# Redesigning a nanobody against an acyl carrier protein

The target was the acyl carrier protein of Burkholderia pseudomallei.

Target sequence: SASPAASPPQPGDAPAPARLHAYLRDKLSQVLKLPPERIETDASFASYGVDSIMAMALITALEKELGSLPKTLFFEHESIEELGEYLLERQGQERACHASNV

Starting nanobody, numbered sequentially along the chain: QVKLEESGGGLVQAGGSLRLSCAASERTSNIKLAAWFRQAPGAEREFVAVIDWSIGRAYYADSVKGRFTISRDNAKVTVYLQMNNLKREDTAVYFCAVDIDSSPHDFHGPLDYWGQGTQVTVSS

A model of the two together, with the target as the first chain:
Amino acid sequence: SASPAASPPQPGDAPAPARLHAYLRDKLSQVLKLPPERIETDASFASYGVDSIMAMALITALEKELGSLPKTLFFEHESIEELGEYLLERQGQERACHASNV
Amino acid sequence: QVKLEESGGGLVQAGGSLRLSCAASERTSNIKLAAWFRQAPGAEREFVAVIDWSIGRAYYADSVKGRFTISRDNAKVTVYLQMNNLKREDTAVYFCAVDIDSSPHDFHGPLDYWGQGTQVTVSS
Repeated sequence: SASPAASPPQPGDAPAPARLHAYLRDKLSQVLKLPPERIETDASFASYGVDSIMAMALITALEKELGSLPKTLFFEHESIEELGEYLLERQGQERACHASNV
Repeated sequence: QVKLEESGGGLVQAGGSLRLSCAASERTSNIKLAAWFRQAPGAEREFVAVIDWSIGRAYYADSVKGRFTISRDNAKVTVYLQMNNLKREDTAVYFCAVDIDSSPHDFHGPLDYWGQGTQVTVSS
């Protein structure tokens, strides 16, 4: 059986991937000027024609809302799914770090 | 401000089906996500299903996959939960919730608006 490590997932945590996918889809739709239904969460950013200029524009837009991000973000994470997993994990670690001082 | 009203709950025998509805009281074109949660007596509220409003992509808790289907009707601004093959463990108050924008402040936090809940009771 699986060992009990952390608290069970809270209701707000369970939909977090869907929330982040919707957020990233919206940002890509705005920057790429594509309708959201043409943006698939598992397709590579390169398949939408994201070049270095577009990647920097996306990073700039994300940083306004999410704080400082690596300039290699769209190189290191090739799809909404990969990028979303990174951003969710990063935000979860920030919450845990902020709350852990005793 | 969005008000949500759940309906369709009730008493059903194990193996039966119910369809829940959640209607928004205000028309809005900016719903981003709609979701169902449930809470059994003495338990924490738990995620059931969520749908991306614009593209219709759905995500489910493992405990309900294959039995429950979330859907939405954009014209009626309504989200549905079709519950099939119901089990005693599905007994709970079911809540709908929506996000109106894709706020980046806390993806792990609660959704923007919540309904008051509808009781589902599964008897053997």

No experiment stands behind these structures or binding outcomes; all were predictions.

## Design 1: Tyr59Ser and Leu111Ile

In the starting nanobody, the first parent, Tyr59 of CDR2 rested on target Ala18, while Leu111 of CDR3 grazed target Pro15 and Arg19. Our model estimated that Tyr59Ser with Leu111Ile left binding about the same, so the parent was kept.

Ser59 made no lasting contact, but Ile111 packed against target Pro15, and binder Ile55 reached target Pro36. These gains may have offset the lost ring.

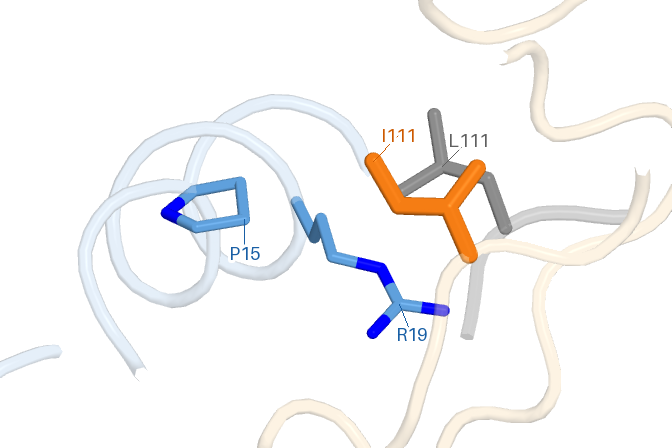
Leu111Ile near Pro15 and Arg19, with the old side chain gray, the new one orange and these target residues blue. Each close-up shows one of several predicted models, with close polar atoms joined by dashes; the text counts only contacts that most of the models share.

## Design 2: Arg57Gly, Phe107Val and Leu111Val

CDR2's Arg57 hydrogen-bonded to target Thr41, Phe107 in CDR3 lay against target Arg19, Leu20, Tyr23 and Leu88, and Leu111 made only glancing contact. Set against the parent, the variant was predicted to bind far worse and was dropped.

No reliable pose emerged. Valine may have been too short for the largely hydrophobic patch under position 107, though the other replacements could have contributed.

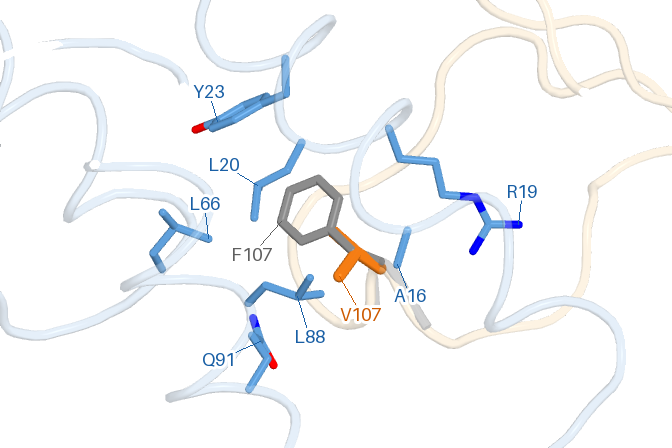
Phe107Val among target Arg19, Leu20, Tyr23 and Leu88.

## Design 3: Ile55Glu and His108Asp

Ile55 in CDR2 touched target Arg25 and Glu37. His108 in CDR3 hydrogen-bonded to target Asp13 and the Leu88 backbone, nestling against Gln91, Gly92 and Arg95. The bottom line on Ile55Glu with His108Asp was poorer predicted binding, and the parent stayed.

Glu55 formed a salt bridge with target Arg25, and Asp108 one with target Arg95, but the histidine's packing and hydrogen bonds vanished. Charged groups are costly to strip of water, and the new bridges probably could not cover the losses.

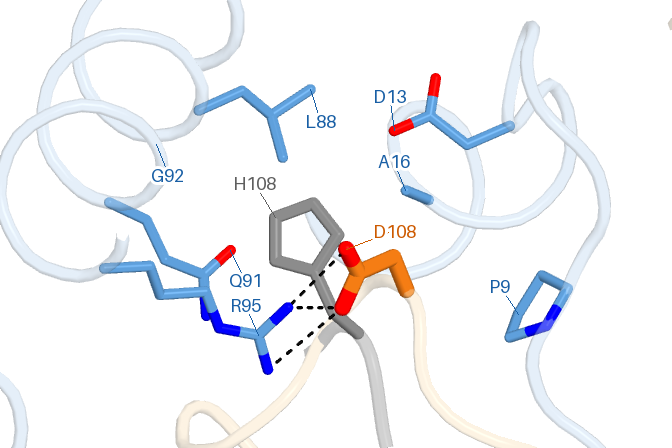
His108Asp with target Asp13, Leu88, Gln91 and Arg95.

## Design 4: Ile55Pro and His108Tyr

These replacements again removed the isoleucine beside target Arg25 and Glu37 and the histidine bonded to target Asp13. Once they were introduced, the modelled interaction persisted at about the same strength, and neither was adopted.

Pro55 only brushed target Arg25. Tyr108 lost the Asp13 bond but kept most of the histidine's contacts and added target Ala16, suggesting that another ring could serve here.

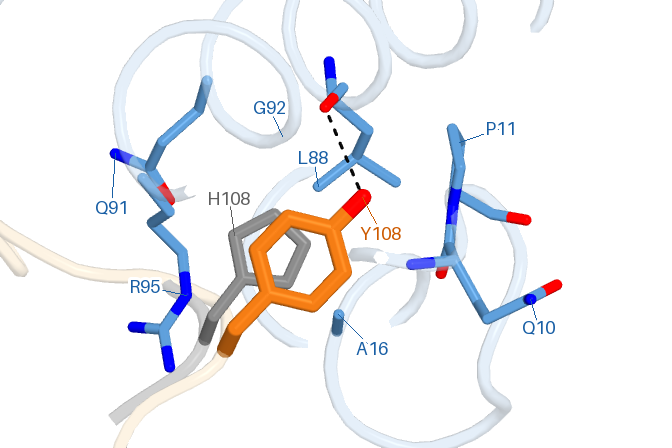
His108Tyr with target Ala16, Leu88, Gln91 and Arg95.

## Design 5: Ile55Gly, His108Tyr and Leu111Phe

Ile55 leaned on target Arg25 and Glu37, His108 spanned target Asp13 and Leu88, and Leu111 skimmed target Pro15 and Arg19. The predicted call on replacing all three was reduced binding, so the parent remained.

Tyr108 sat much as in design 4, and Phe111 packed against target Pro15 and Arg19. Gly55 made almost no contact, and the flexibility glycine adds to a loop was a plausible cost.

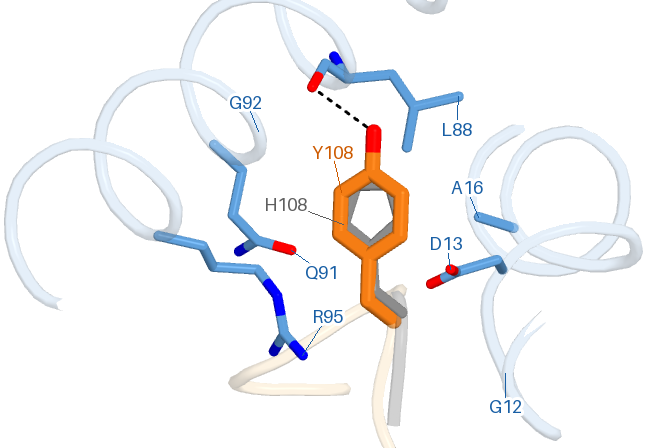
His108Tyr beside target Asp13, Ala16, Leu88 and Arg95.

## Design 6: Leu33Val, Ser54Ala and Asp106Asn

Leu33 in CDR1 touched target Ala18 and Arg19, and Ser54 in CDR2 grazed target Pro36. Asp106 in CDR3 made a salt bridge with target Arg95 and a backbone hydrogen bond to target Arg19. Predicted affinity after these replacements stood above the parent's, and this design became the new parent.

Val33 kept the Arg19 contact, Ala54 settled onto Pro36, and Asn106 gave up the salt bridge. Binder Ser102 gained a hydrogen bond to target Asp26. A methyl group may have suited the nonpolar proline ring better than a hydroxyl, but no replacement was tested alone.

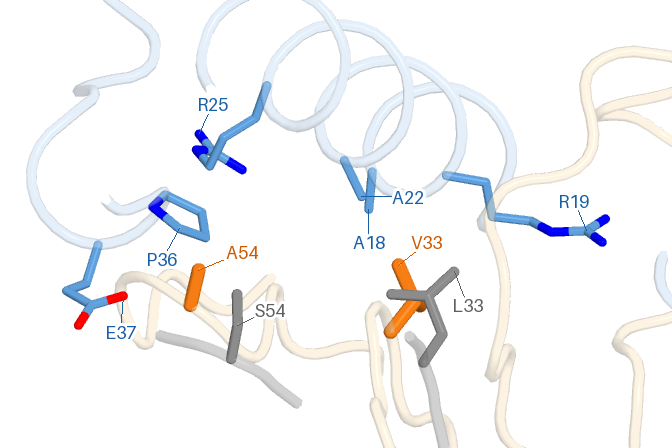
Leu33Val and Ser54Ala with target Ala18, Arg19 and Pro36.

## Design 7: Lys32Tyr, Ala54Arg and Pro104Gly

CDR1's Lys32 formed a salt bridge with target Asp26, Ala54 touched target Pro36, and CDR3's Pro104 lay on target Tyr23, Glu65 and Leu66. Our model estimated that the replacements made little difference to binding, and the parent was retained.

The pose shifted and Gly104 lost most contact. However, Tyr32 met target Ala22 and Tyr23, while Arg54 took over the bridge to Asp26, apparently an even trade.

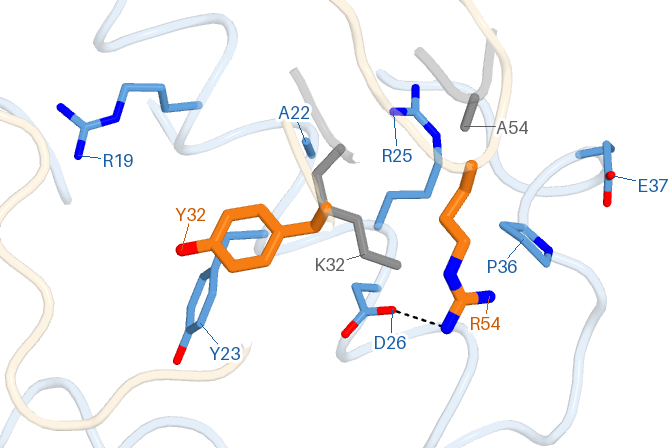
Lys32Tyr and Ala54Arg with target Ala22, Tyr23, Asp26 and Pro36.

## Design 8: Tyr59Gly, Asp99Ser and Leu111His

Tyr59 covered target Ala18, while target Arg19 was held by a salt bridge from CDR3's Asp99 and packing from Leu111. Compared with the parent, this variant's computed binding was far inferior, and it was discarded.

The model found no dependable pose. Altering two partners of target Arg19 at once, including its countercharge, was a possible cause.

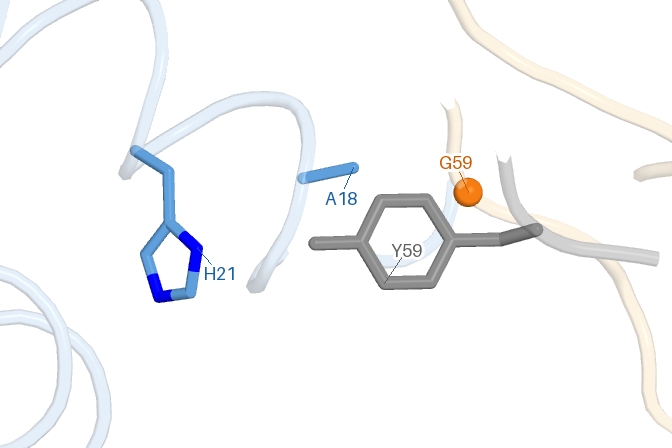
Tyr59Gly near target Ala18 and His21.

## Design 9: Ile55Asp and Tyr59Ile

Both replacements fell in CDR2, where Ile55 met target Arg25 and Glu37 and Tyr59 met target Ala18. The bottom line was much poorer predicted binding, leaving the parent in place.

The complex could not be modelled with confidence. Aspartate may have sacrificed nonpolar contact while bringing a like charge near target Glu37, but its effect could not be separated from that of Tyr59Ile.

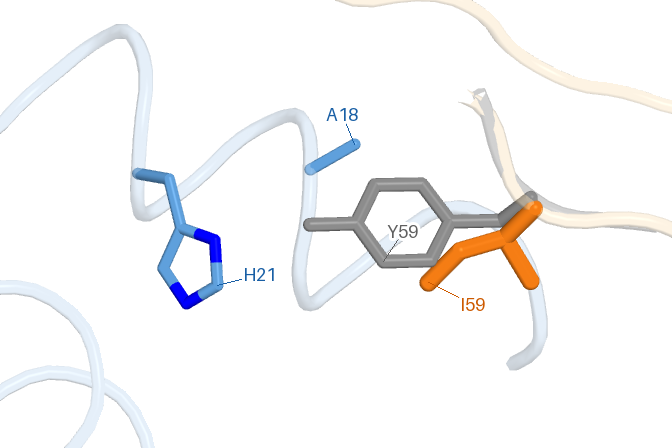
Tyr59Ile near target Ala18 and His21, with the variant laid onto the parent's pose.

## Design 10: Tyr59Leu and Asp99Gln

Tyr59 sat on target Ala18, and Asp99 paired with target Arg19. Once leucine and glutamine were introduced, the predicted interaction weakened greatly, and both were set aside.

In a shifted pose, Leu59 had no stable partner and binder Ser102 lost target Tyr23 and Asp26. Gln99 hydrogen-bonded to Arg19 but offered no charge. Since design 1 had tolerated losing Tyr59, the missing salt bridge seemed the likelier cause.

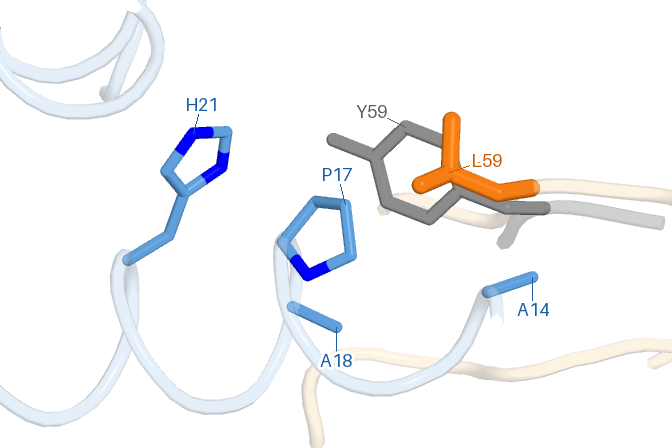
Tyr59Leu with target Ala14, Pro17, Ala18 and His21.

## Design 11: Ile55Val and Leu111Phe

Ile55 contacted target Arg25 and Glu37, and Leu111 rested on target Arg19. Computed affinity after Ile55Val and Leu111Phe stood above the parent's, so both were carried forward.

Val55 kept the same partners, while Phe111 spread across target Pro11, Pro15 and Arg19. Aromatic rings stack well against proline and arginine, which may explain the gain. Phe111 had also appeared in design 5, so any benefit seemed to depend on the accompanying replacements.

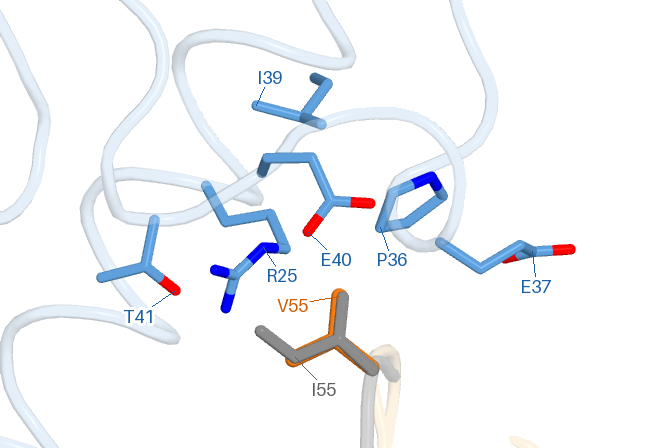
Ile55Val with target Arg25, Pro36 and Glu37.

## Design 12: Gly109Glu and Pro110Lys

Gly109 and Pro110 in CDR3 both hydrogen-bonded to target Arg19 through their backbones. Our model estimated that replacing them diminished binding, and the parent stood.

Glu109 preserved its bond, but Lys110 scarcely reached Arg19. Glycine permits unusual backbone angles and proline restricts them, so the original pair probably helped shape this loop.

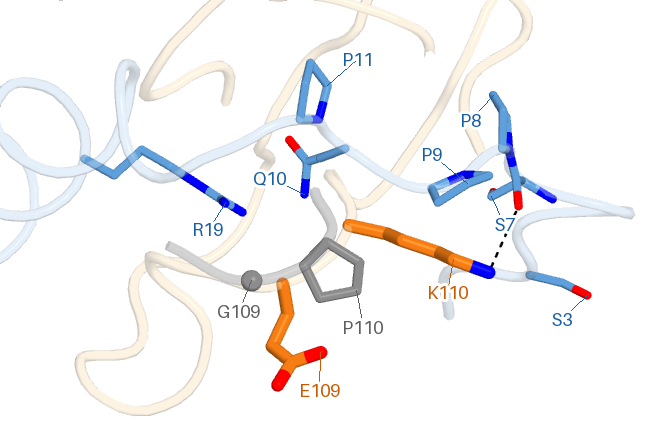
Gly109Glu and Pro110Lys with target Pro8, Pro9, Pro11 and Arg19.

## Design 13: Arg57Val and Phe107Leu

Arg57 lay against target Thr41, and Phe107 against target Ala16, Arg19, Leu20 and Tyr23. Set against the parent, the variant showed superior predicted binding and took its place.

Leu107 lost Tyr23 but kept the other contacts, including a backbone bond to Arg19. Val57 hardly touched Thr41, and binder Lys32 gained packing against target Asp26. Removing a positive charge near target Arg25 might have helped, though the contacts did not clearly explain the gain.

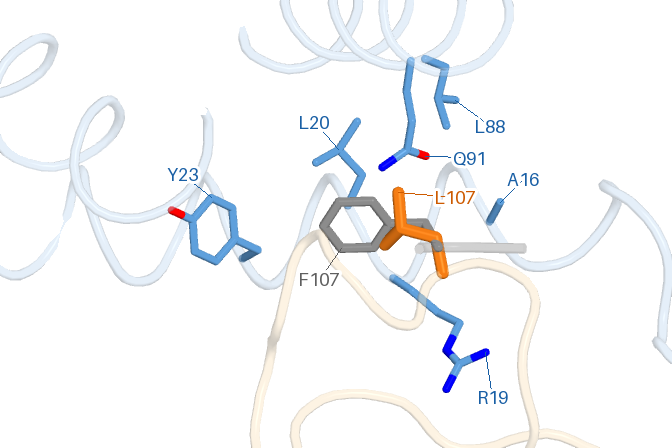
Phe107Leu among target Ala16, Arg19, Leu20 and Tyr23.

## Design 14: Asp52Glu and Ser103Arg

Asp52 in CDR2 formed a salt bridge with target Arg25, while Ser103 in CDR3 brushed target Tyr23. The bottom line was essentially unaffected predicted binding, so the parent was kept.

Glu52 retained the bridge and added hydrogen bonds to target His21 and Thr41, while Arg103 found no steady partner. Ordering the longer glutamate may have cost as much as its new bonds returned.

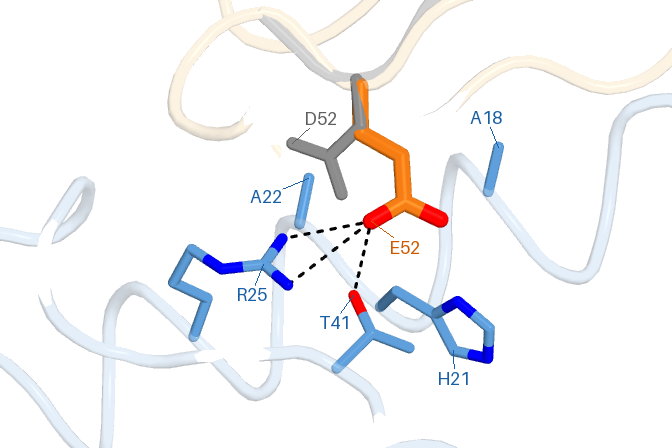
Asp52Glu with target His21, Arg25 and Thr41.

## Design 15: Ala54Ser, Ser103Ala and Phe111Leu

Ala54 touched target Pro36, Ser103 grazed target Tyr23, and Phe111 covered target Pro15 and Arg19. Once the replacements were introduced, the modelled interaction weakened, and none was kept.

Ser54 still met Pro36 and Ala103 made little contact, but Leu111 lost Pro15. The pose shifted, separating binder framework residues Phe37 and Arg45 from target Pro11 and Pro9. This suggested that Ala54, Phe111 or both had been useful.

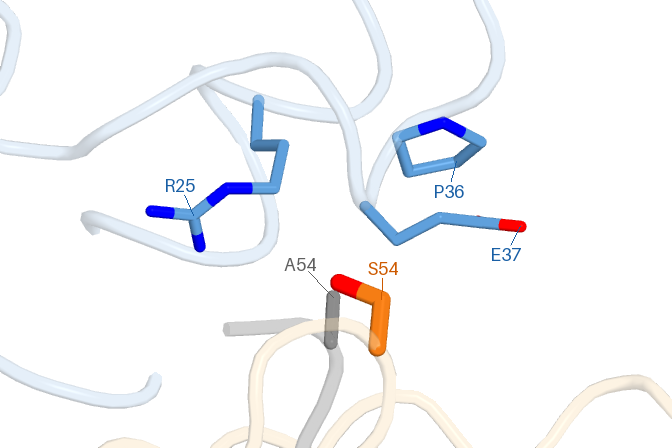
Ala54Ser beside target Arg25, Pro36 and Glu37.

## Design 16: Asp52Glu and His105Val

Asp52 paired with target Arg25, and His105 in CDR3 hydrogen-bonded to the backbone of target Glu65. The predicted call on Asp52Glu with His105Val was no appreciable change in binding, and the parent stayed.

Glu52 repeated its contacts from design 14, while Val105 lost the histidine's bond. That bond was perhaps worth little, or the glutamate compensated for it.

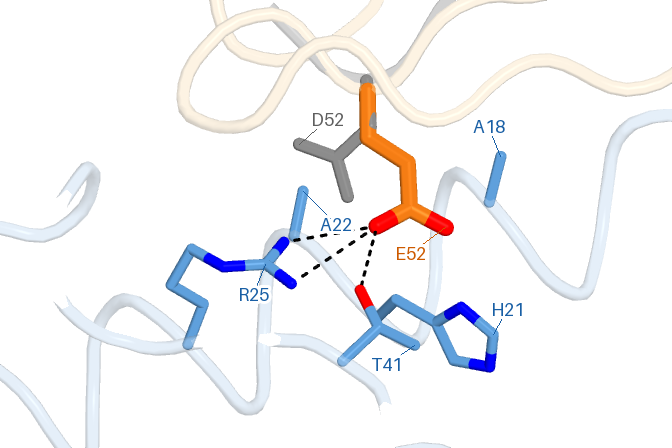
Asp52Glu near target Ala18, His21, Arg25 and Thr41.

## Design 17: Leu107Val and Pro110Tyr

Leu107 nestled among target Ala16, Arg19 and Leu20, and both it and Pro110 made backbone bonds to that arginine. Predicted affinity after the replacements stood far below that of the parent, which was retained.

Tyr110 kept its backbone bond, but Val107 touched only Leu20. Binder Arg45 and Trp114 also lost target Pro9 and Pro8. Valine again looked too short, although the bulky tyrosine may have disturbed the nearby target prolines.

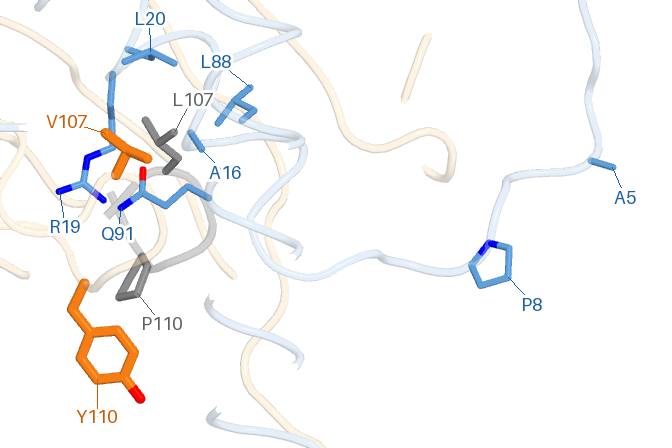
Leu107Val and Pro110Tyr with target Pro8, Ala16, Arg19 and Leu20.

## Design 18: Asn106Arg, Leu107Val and Phe111Tyr

All three original residues engaged target Arg19: Asn106 through its backbone, Phe111 by packing, and Leu107 in both ways. Our model estimated that the replacements sharply diminished binding, and they were dropped.

There was no trustworthy pose to inspect. Val107 was a recurring suspect, and Arg106 might also have been repelled by target Arg19 or Arg95.

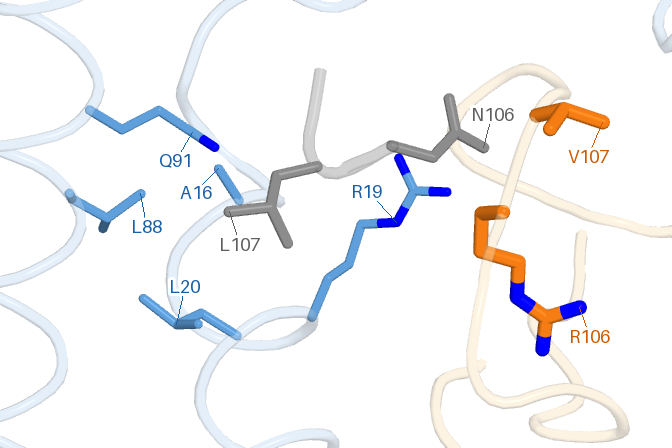
Asn106Arg and Leu107Val near target Ala16, Arg19 and Leu20, with the variant laid onto the parent's pose.

## Design 19: Val55Asp, His105Tyr and Leu107Phe

Val55 touched target Arg25 and Glu37, His105 bonded to target Glu65, and Leu107 lay on target Ala16, Arg19 and Leu20. Set against the parent, the variant's predicted binding was far inferior, and it was not adopted.

Asp55 bridged to target Arg25, Tyr105 met target Leu66, and Phe107 added target Tyr23 and Leu88. Meanwhile, binder Ser102 lost target Tyr23 and Asp26, and binder Pro104 lost target Glu65. The larger rings may have displaced their neighbors, and an acid at position 55 had accompanied losses before.

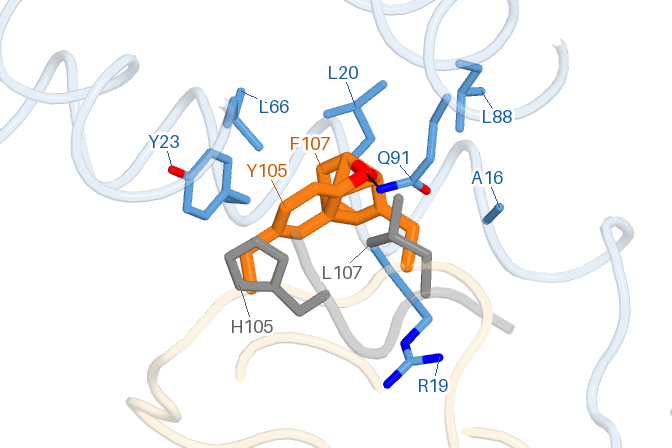
His105Tyr and Leu107Phe with target Arg19, Tyr23, Leu66 and Leu88.

## The best design and what the predictions favor

Design 13 was the best overall, with a confidently modelled interface and far better predicted binding than the start. It carried Leu33Val, Ser54Ala, Ile55Val, Arg57Val, Asp106Asn, Phe107Leu and Leu111Phe.

Final sequence: QVKLEESGGGLVQAGGSLRLSCAASERTSNIKVAAWFRQAPGAEREFVAVIDWAVGVAYYADSVKGRFTISRDNAKVTVYLQMNNLKREDTAVYFCAVDIDSSPHNLHGPFDYWGQGTQVTVSS

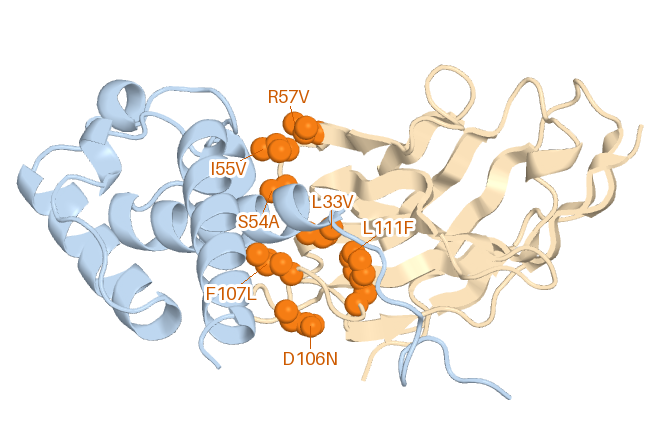
The final complex, with the target pale blue, the binder pale orange and side chains differing from the start as orange spheres.

The predictions favor a binder that surrounds target Arg19, using an acid at position 99, packing from Val33, Leu107 and Phe111, and backbone hydrogen bonds from positions 106, 107, 109 and 110. Alongside, an acid of either length at binder position 52 pairs with target Arg25, and binder Lys32 pairs with target Asp26.

They also favor nonpolar side chains on the binder: leucine at 107 against target Leu20, phenylalanine at 111 against target Pro15, alanine at 54 against target Pro36, and valine at 55. Position 108 appears to suit a ring, either histidine or tyrosine.

In the binder, the predictions argue against valine at 107, an acid or glycine at 55, a neutral residue at 99, aspartate at 108, and replacing the Gly109 and Pro110 pair. Because replacements always came in groups, each of these preferences remains an inference.